# Working through a nanobody interface with a CTCK domain

The starting design is a nanobody (VHH) that sits along a strand of its target, a CTCK domain-containing protein from Cypriniformes. The target sequence may be just one domain of that protein.

Target: MESIKKCPEFNPEDCEPGTLQFDSDGCCQICKSRNCVLEKNVTRLRVDDCTSIEDVEVTSCTGHCDTKSMYSMKTKAMIHSCSCCKEENVNHQNVTLKCADNSEIVRDYVHIKSCKCTSTECVDQKTSG

Starting design: QVQLQESGGGLVQAGGSLRLTCALSERTSRIVILGWFRQPPGKEREFVASLRLLNGRTHYTDSVKGRFTISRDNAENTLYLQMNSLKTEDTAVYYCAAQLLSPIPSGKRYDYWGQGTQVTVSS

This is the structural model for those sequences.
């Protein structure tokens, strides 16, 4: 029998609607976060017909960042504030992959250490090139 | 601009030994893997062995494990392939090759190749 795992601090208000559930052990509540967070997954990395010889911690930044649109009586114009969930700090590391012809390749891989909502220009959806 | 020159090929009887040498024209910190490939008569070029320069780890195709040894002399900028217990199926043109670390997601696997040296194993 495995020991009981302590659950991490959890706030359901941070969840995307409809994503609240229990983990595979049925012990801890989990959900998909609304917030900009670092996601990690340990898996084999694939490039063309090559696969990494070791598991790689694959990282991504995912989630929501605040936006605001309001009218300014002062400037008589709309004011926009936009931000994106982006990598803040990264490390470069080398990954070795084994290819279908049994040869190996080495490739640079970017490992994200932290994520942050970063201010950016609000852009319209592209309607022409 | 790395030039590779193989030498040490020849005719040898089955069960014999041969050492191939690959001279590199210059030292460059951008090389991450040195390797040996071979092209048997009428077949496509195939991987034989490689040496990762950062940690010295070696990798061999199954058919040569325990018989071939890849090594490097840093002082002379030279790659070796010691071939023992040779078999007739080891007959091929042997090539050395160098892989640079590439920033592209789908670049060439090996960037520089030698001209090749013939190894013939007779029964």
């Amino acid at each position: 029998m495995e020991s009981i795992k302590k659950c991490p601090e959890f706030n359901p208000e941070d969840c995307e609607p409809g994503t609240l559930q229990f983990d595979s052990d049925g012990c801890c509540q989990i959900c998909k976060s609304r917030n900009c967070v670092l996601e990690k997954n340990v898996t084999r990395l694939r490039v063309d017909d090559c696969t990494s010889i070791e598991d790689v911690e694959v990282t991504s930044c995912t989630g929501h960042c605040d936006t605001k649109s309001m009218y300014s009586m002062k400037t008589k114009a709309m004011i926009h504030s936009c931000s994106c969930c982006k990598e803040e700090n990264v490390n470069h590391q080398n990954v070795t992959l084994k290819c279908a012809d049994n040869s190996e390749i080495v490739r640079d891989y970017v490992h994200i250490k932290s994520c942050k909502c970063t201010s950016t220009e609000c852009v319209d959806q592209k309607t022409s090139g | 601009q790395v030039q590779l020159q193989e030498s040490g090929g020849g005719l040898v009887q089955a069960g014999g030994s041969l050492r191939l040498t690959c001279a590199l024209s210059e030292r460059t910190s951008r090389i991450v893997i040195l390797g040996w490939f071979r092209q048997p008569p009428g077949k496509e070029r195939e991987f034989v062995a490689s040496l990762r320069l950062l940690n010295g780890r070696t990798h061999y195709t199954d058919s040569v494990k325990g018989r071939f040894t890849i090594s490097r002399d840093n002082a002379e900028n030279t790659l070796y392939l010691q071939m023992n217990s040779l078999k007739t199926e080891d007959t091929a043109v042997y090539y050395c090759a160098a892989q640079l670390l590439s920033p592209i997601p789908s670049g060439k696997r090996y960037d520089y190749w030698g001209q090749g040296t013939q190894v013939t194993v007779s029964s």

Numbering is sequential along each chain and follows no antibody scheme. All structures and outcomes here are computed predictions, and none has been confirmed by experiment.

In CDR1, Val32 and Ile33 cover the target's Glu104 to Val106 stretch, while framework residues Phe37 and Phe47 rest against target Ser103. In CDR2, Arg52 and His59 both meet target Glu104. CDR3 supplies Gln99, which hydrogen-bonds to the strand's backbone, Leu101, which lies on target Val106 and Arg107, and Arg109, which forms salt bridges with target Asp49 and Asp101.

## 1. R52S/T58A

What happens when R52S/T58A shortens two CDR2 side chains?

Result: The variant ranks better and becomes the best design so far. Ser52 gives up the arginine's hydrogen bond to target Thr96 and salt bridge with target Glu104, and position 58 has no steady contact before or after. However, binder Arg57 now pairs with that glutamate, and binder Leu54 settles against target Asn94. A smaller residue may let the loop reseat, though neither mutation is tested alone.

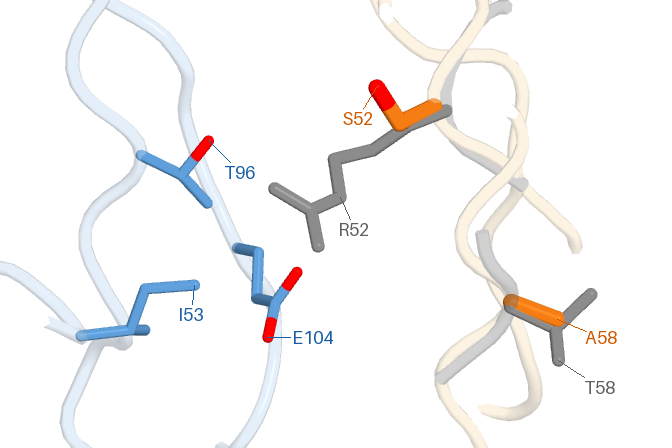
R52S/T58A near target Ile53, Thr96 and Glu104, with old side chains gray, new ones orange and target residues blue. Here and below, any dashes link polar atoms that lie close in one sampled model; the text follows the consensus of the predictions, so the two can differ.

## 2. Q99V

How does the design respond to Q99V, which puts a short hydrophobic side chain in CDR3?

Result: It ranks far worse, and no reliable binding pose is predicted. Gln99 hydrogen-bonds to target Arg107 and the backbone of target Glu104 and Val106, and touches target Ile105. A valine side chain cannot form hydrogen bonds, and in this sequence nothing appears to make up for their loss.

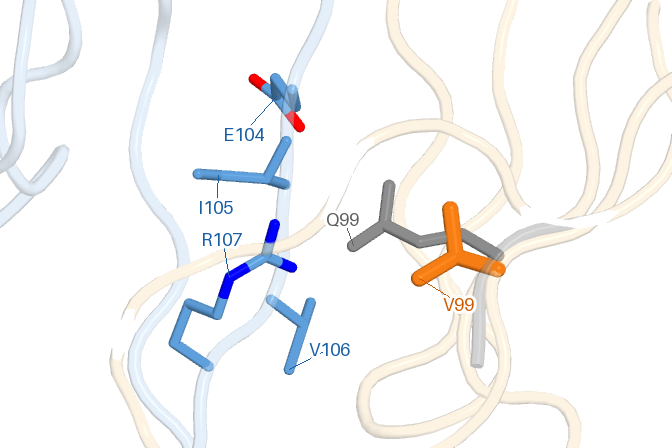
Q99V laid onto the earlier pose, beside target Glu104 to Arg107.

## 3. N55K

What does an added positive charge in CDR2, N55K, do?

Result: The ranking is about the same, so the mutation is not kept. Asn55 has no steady partner, whereas Lys55 forms a salt bridge with target Glu54. Charge pairs exposed to water often contribute little, which may be the case here.

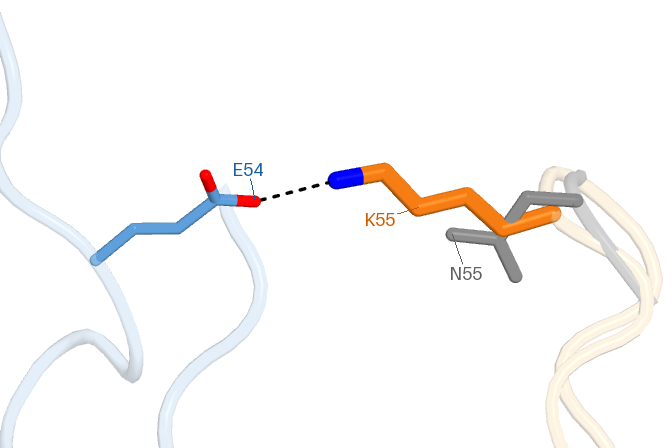
N55K with target Glu54.

## 4. V32W/L54A/Q99L

V32W/L54A/Q99L changes one residue in each CDR. Where does it rank?

Result: Far worse, with no dependable placement on the target. Tryptophan adds bulk where Val32 meets target Val106, alanine trims the side chain that reaches target Asn94, and leucine lacks the hydrogen-bonding amide of Gln99. Any of these could contribute.

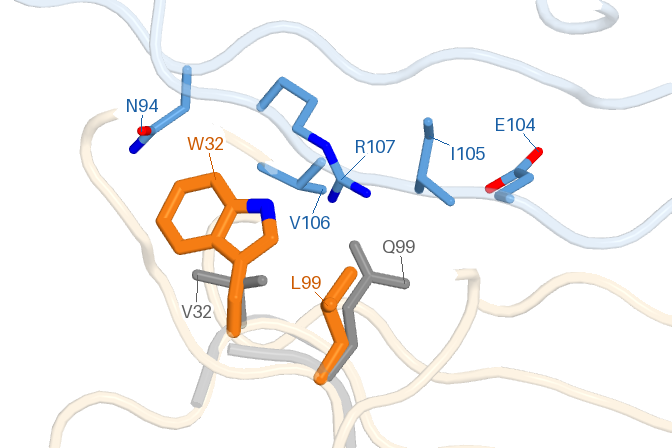
Q99L and V32W laid onto the earlier pose, with target Asn94 and Glu104 to Arg107.

## 5. I33V/N55K

What follows when I33V/N55K combines a smaller CDR1 residue with the CDR2 lysine?

Result: This pair ranks worse. Val33 still touches target Val106 but loses target Glu104 and Ile105, and Lys55 finds no steady partner. New contacts from binder Ser102 and Ile104 to the target's Arg107 to Tyr109 stretch do not compensate. Since N55K alone changes little, the reduced packing at position 33 is the likelier cause in this setting.

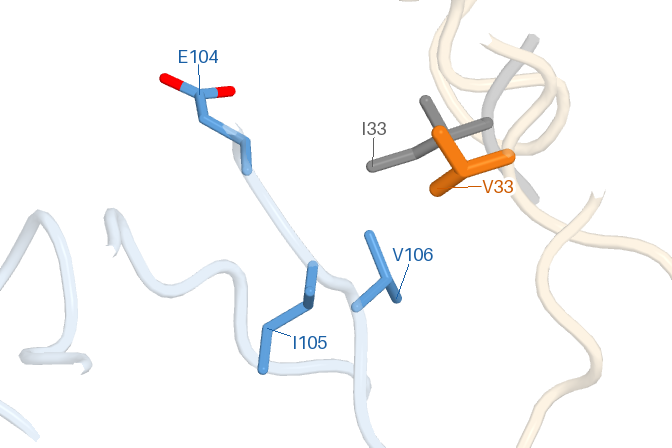
I33V beside target Glu104, Ile105 and Val106.

## 6. Q99E/K108R/R109G

How does a less positive CDR3, made by Q99E/K108R/R109G, fare?

Result: It ranks far worse, and its pose is uncertain. Glycine removes the Arg109 side chain, which pairs with target Asp49 and Asp101 and lies against target Cys99 and Ile105. Glu99 would also bring a negative charge close to the target's backbone carbonyls. K108R keeps the charge of a residue that only grazes target Arg107 and seems the mildest change, but the effects cannot be separated.

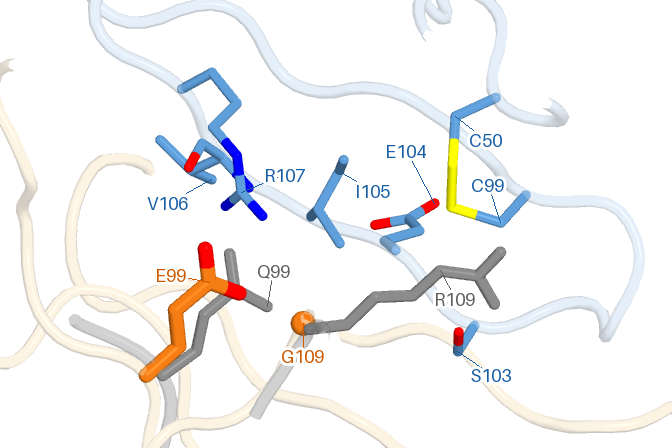
R109G and Q99E laid onto the earlier pose, with target Cys50, Cys99 and Ser103 to Arg107.

## 7. R57F/P103K/R109K

R57F/P103K/R109K puts an aromatic ring in CDR2 and two lysines in CDR3. What is the effect?

Result: The variant ranks far worse and has no convincing pose. Phe57 cannot keep the salt bridge with target Glu104, and Lys103 replaces a proline resting on target Arg107 with a like charge. Lys109 stays positive but lacks arginine's broad hydrogen-bonding group, so it may span the target's aspartates less well.

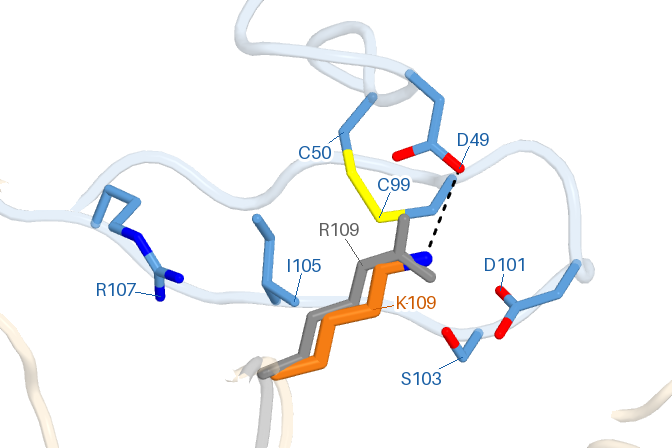
R109K among target residues including Asp49, Cys99, Asp101 and Ile105.

## 8. L101Q/R109T

What comes of placing two neutral polar residues in CDR3 with L101Q/R109T?

Result: The design ranks far worse and cannot be placed reliably. In the best design so far, Leu101 contacts target Asn94, Val106, Arg107 and Asp108, packing that a polar glutamine may not reproduce. Thr109 has neither the charge nor the reach that arginine brings to target Asp49 and Asp101.

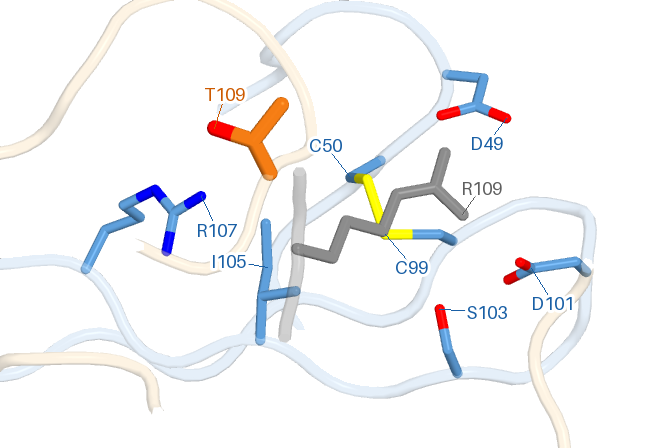
R109T with nearby target residues, including Asp49 and Asp101.

## 9. I33V/L54I

How do two conservative swaps in CDR1 and CDR2, I33V/L54I, compare with the best design so far?

Result: They rank far worse, leaving no trustworthy pose. Valine shortens the side chain lying across target Glu104 to Val106, and isoleucine moves the branch point of the one touching target Asn94. Both could disturb packing, but the contacts do not explain so large a drop.

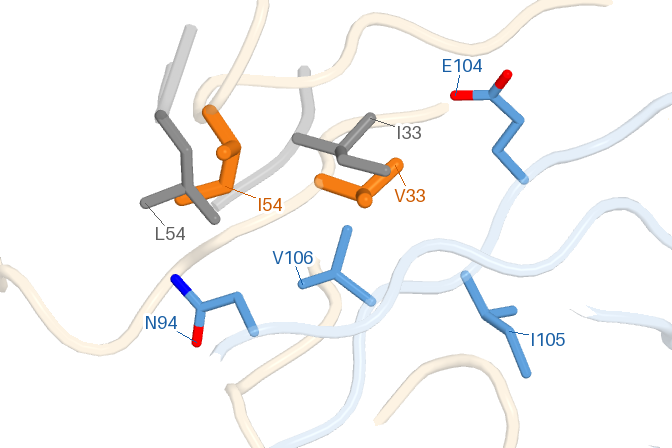
I33V/L54I with target Asn94 and Glu104 to Val106.

## 10. L101K/R109Y

What if L101K/R109Y moves a positive charge within CDR3 and adds an aromatic ring?

Result: It ranks far worse, with the binding mode unresolved. Lys101 would sit near target Arg107, which may repel it, while Tyr109 cannot form salt bridges with target Asp49 and Asp101. Either loss of complementarity could be responsible.

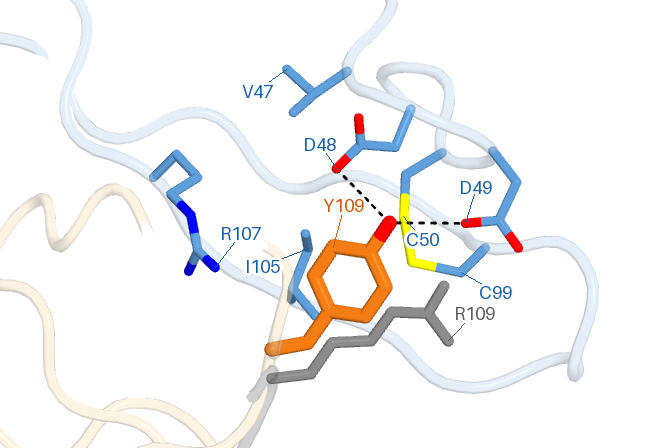
R109Y near target Val47 to Cys50, Cys99, Ile105 and Arg107.

## 11. I33V/S52N/Q99V

I33V/S52N/Q99V places valines in CDR1 and CDR3 and an asparagine in CDR2. How does it rank?

Result: It ranks better, and all three mutations are carried forward. Val33 lies on target Ile105 and Val106, Val99 also meets Ile105, and Asn52 lightly brushes target Thr96 and Val106. The hydrogen bonds of Gln99 are gone, but binder Tyr110 now bonds to the backbone of target Glu104 and packs against target Ile105. Meanwhile, binder Leu101 loses target Val106, and binder Arg109 loses target Ile105.

Tyr110 plausibly takes over part of the glutamine's role. Q99V ranks far worse alone, and I33V appears in two poorer variants, so the gain seems to depend on the combination, with no single mutation earning the credit.

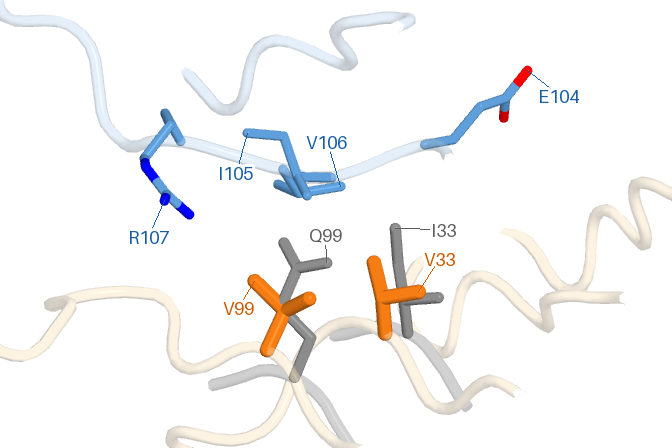
Q99V and I33V beside target Glu104 to Arg107.

## 12. L101S/P103L/R109Y

With that new background, what does L101S/P103L/R109Y do in CDR3?

Result: The variant ranks far worse, and no clear pose emerges. Serine shrinks the residue touching target Asp108, and leucine replaces the rigid proline against target Arg107. Tyrosine again removes the charge facing target Asp49 and Asp101, making the loss of binder Arg109 a recurring suspect.

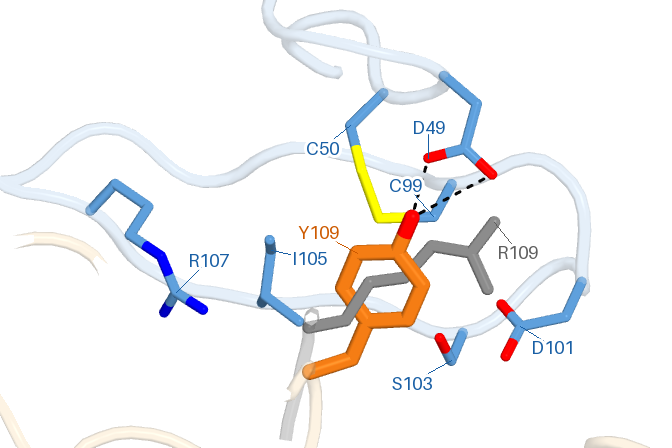
R109Y among target residues including Asp49, Cys99 and Asp101.

## 13. L54K/R57K/L101A

How does L54K/R57K/L101A, with two lysines in CDR2 and an alanine in CDR3, fare?

Result: It ranks far worse and lacks a reliable pose. Lys54 puts a charge where leucine meets target Asn94, Lys57 alters the group paired with target Glu104, and Ala101 offers little to pack against target Asp108. Weakening both loops together may be the cause.

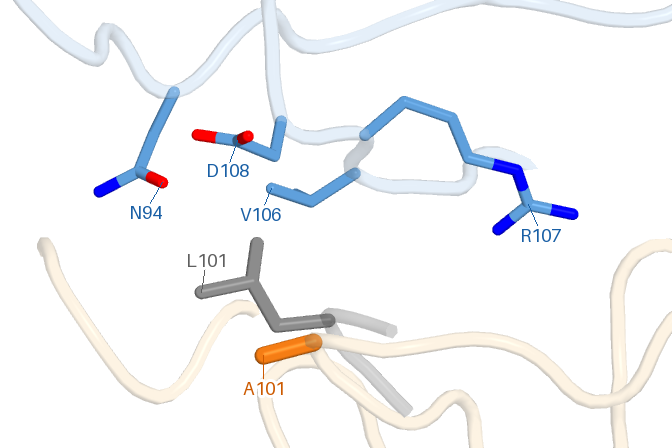
L101A laid onto the earlier pose, with target Asn94 and Val106 to Asp108.

## 14. P105G

What happens when P105G exchanges a CDR3 proline for glycine?

Result: The design ranks better and becomes the best design so far. Pro105 has no steady target contact, and Gly105 only grazes target Val47. The larger changes are nearby: binder Ser102 gains a hydrogen bond to target Arg107 and a backbone-to-backbone bond with target Asp108, and binder Leu101 regains target Val106. Glycine's flexibility probably lets the loop lie more closely along the strand.

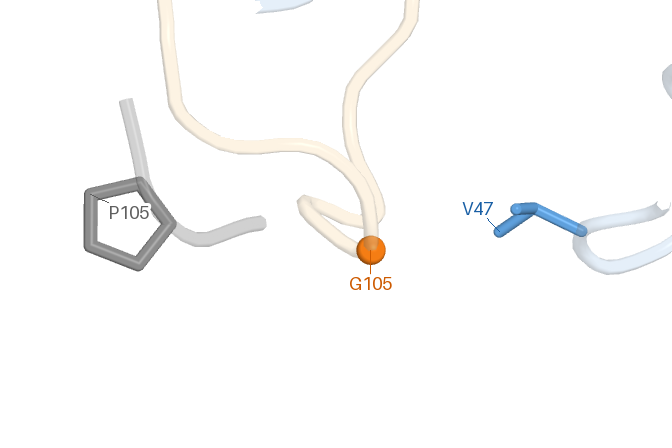
P105G near target Val47, with the old binder laid onto the new pose.

## 15. S102H/P103Y

What is the effect of adjacent aromatic side chains in CDR3, introduced by S102H/P103Y?

Result: The ranking is essentially unchanged, and the pair is not kept. His102 retains the backbone bond with target Asp108 but packs against target Arg107 in place of hydrogen-bonding to it. Tyr103 reaches target His92, Asp108 and Val110. These gains may be offset elsewhere, as binder Ile104, Arg109 and Tyr110 lose their packing with target Tyr109, Cys50 and Ile105, respectively.

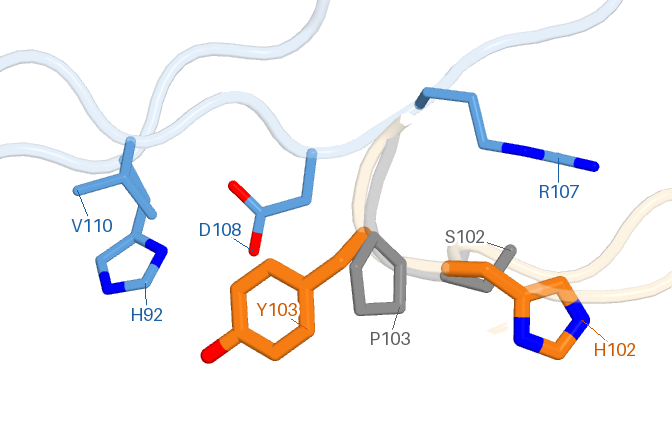
S102H/P103Y with target His92, Arg107, Asp108 and Val110.

## 16. L54V

Where does L54V, a shorter hydrophobic residue in CDR2, leave the design?

Result: It ranks about the same, so Leu54 stays. Val54 still touches target Asn94. The salt bridge between binder Arg57 and target Glu104 disappears, which suggests that it is dispensable in this background.

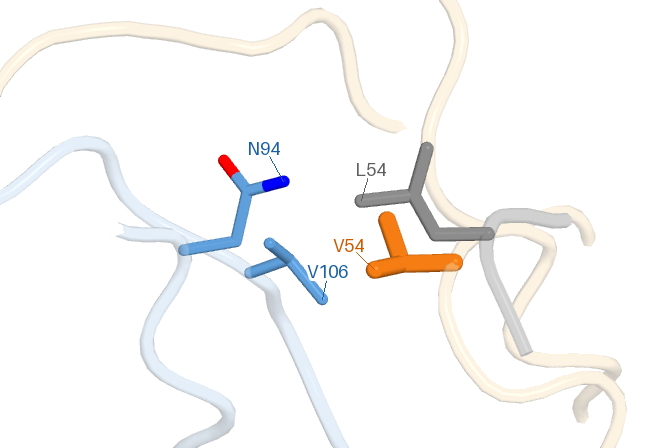
L54V beside target Asn94 and Val106.

## The best design and what the target wants

The best design overall comes from round 14 and carries I33V/R52N/T58A/Q99V/P105G relative to the start. It ranks far better than the starting design, and its interface is predicted with moderate confidence.

Final design: QVQLQESGGGLVQAGGSLRLTCALSERTSRIVVLGWFRQPPGKEREFVASLNLLNGRAHYTDSVKGRFTISRDNAENTLYLQMNSLKTEDTAVYYCAAVLLSPIGSGKRYDYWGQGTQVTVSS

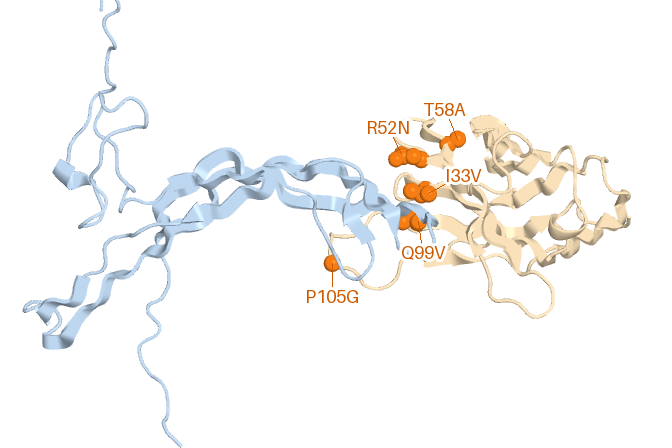
The final complex, with the target pale blue, the binder pale orange and side chains that differ from the start as orange spheres.

The predictions favor a binder that follows the target strand from Asn102 to Tyr109 with both packing and backbone hydrogen bonds. Compact hydrophobic residues at binder positions 32, 33 and 99, together with Leu101, cover target Ile105 and Val106. Binder Phe37 and Phe47 hold one end of the strand, and binder Ile104 meets target Leu45, Val47 and Tyr109 at the other. Binder His59, Ser102, Ile104 and Tyr110 bond to the target's backbone, and a flexible glycine at binder position 105 appears to help CDR3 fit.

The favored designs also keep arginine at binder position 109, facing target Asp49 and Asp101. Every variant replacing it or binder Leu101 ranks far worse, although each carries other mutations too. In CDR2, the predictions favor a modest polar residue at 52 near target Thr96, and accept leucine or valine at 54 against target Asn94.

They argue against removing the hydrogen bonds of binder Gln99 without a substitute, or trimming binder Ile33 without supporting changes. Extra contacts from a lysine at binder position 55 or aromatics at 102 and 103 bring no clear predicted benefit.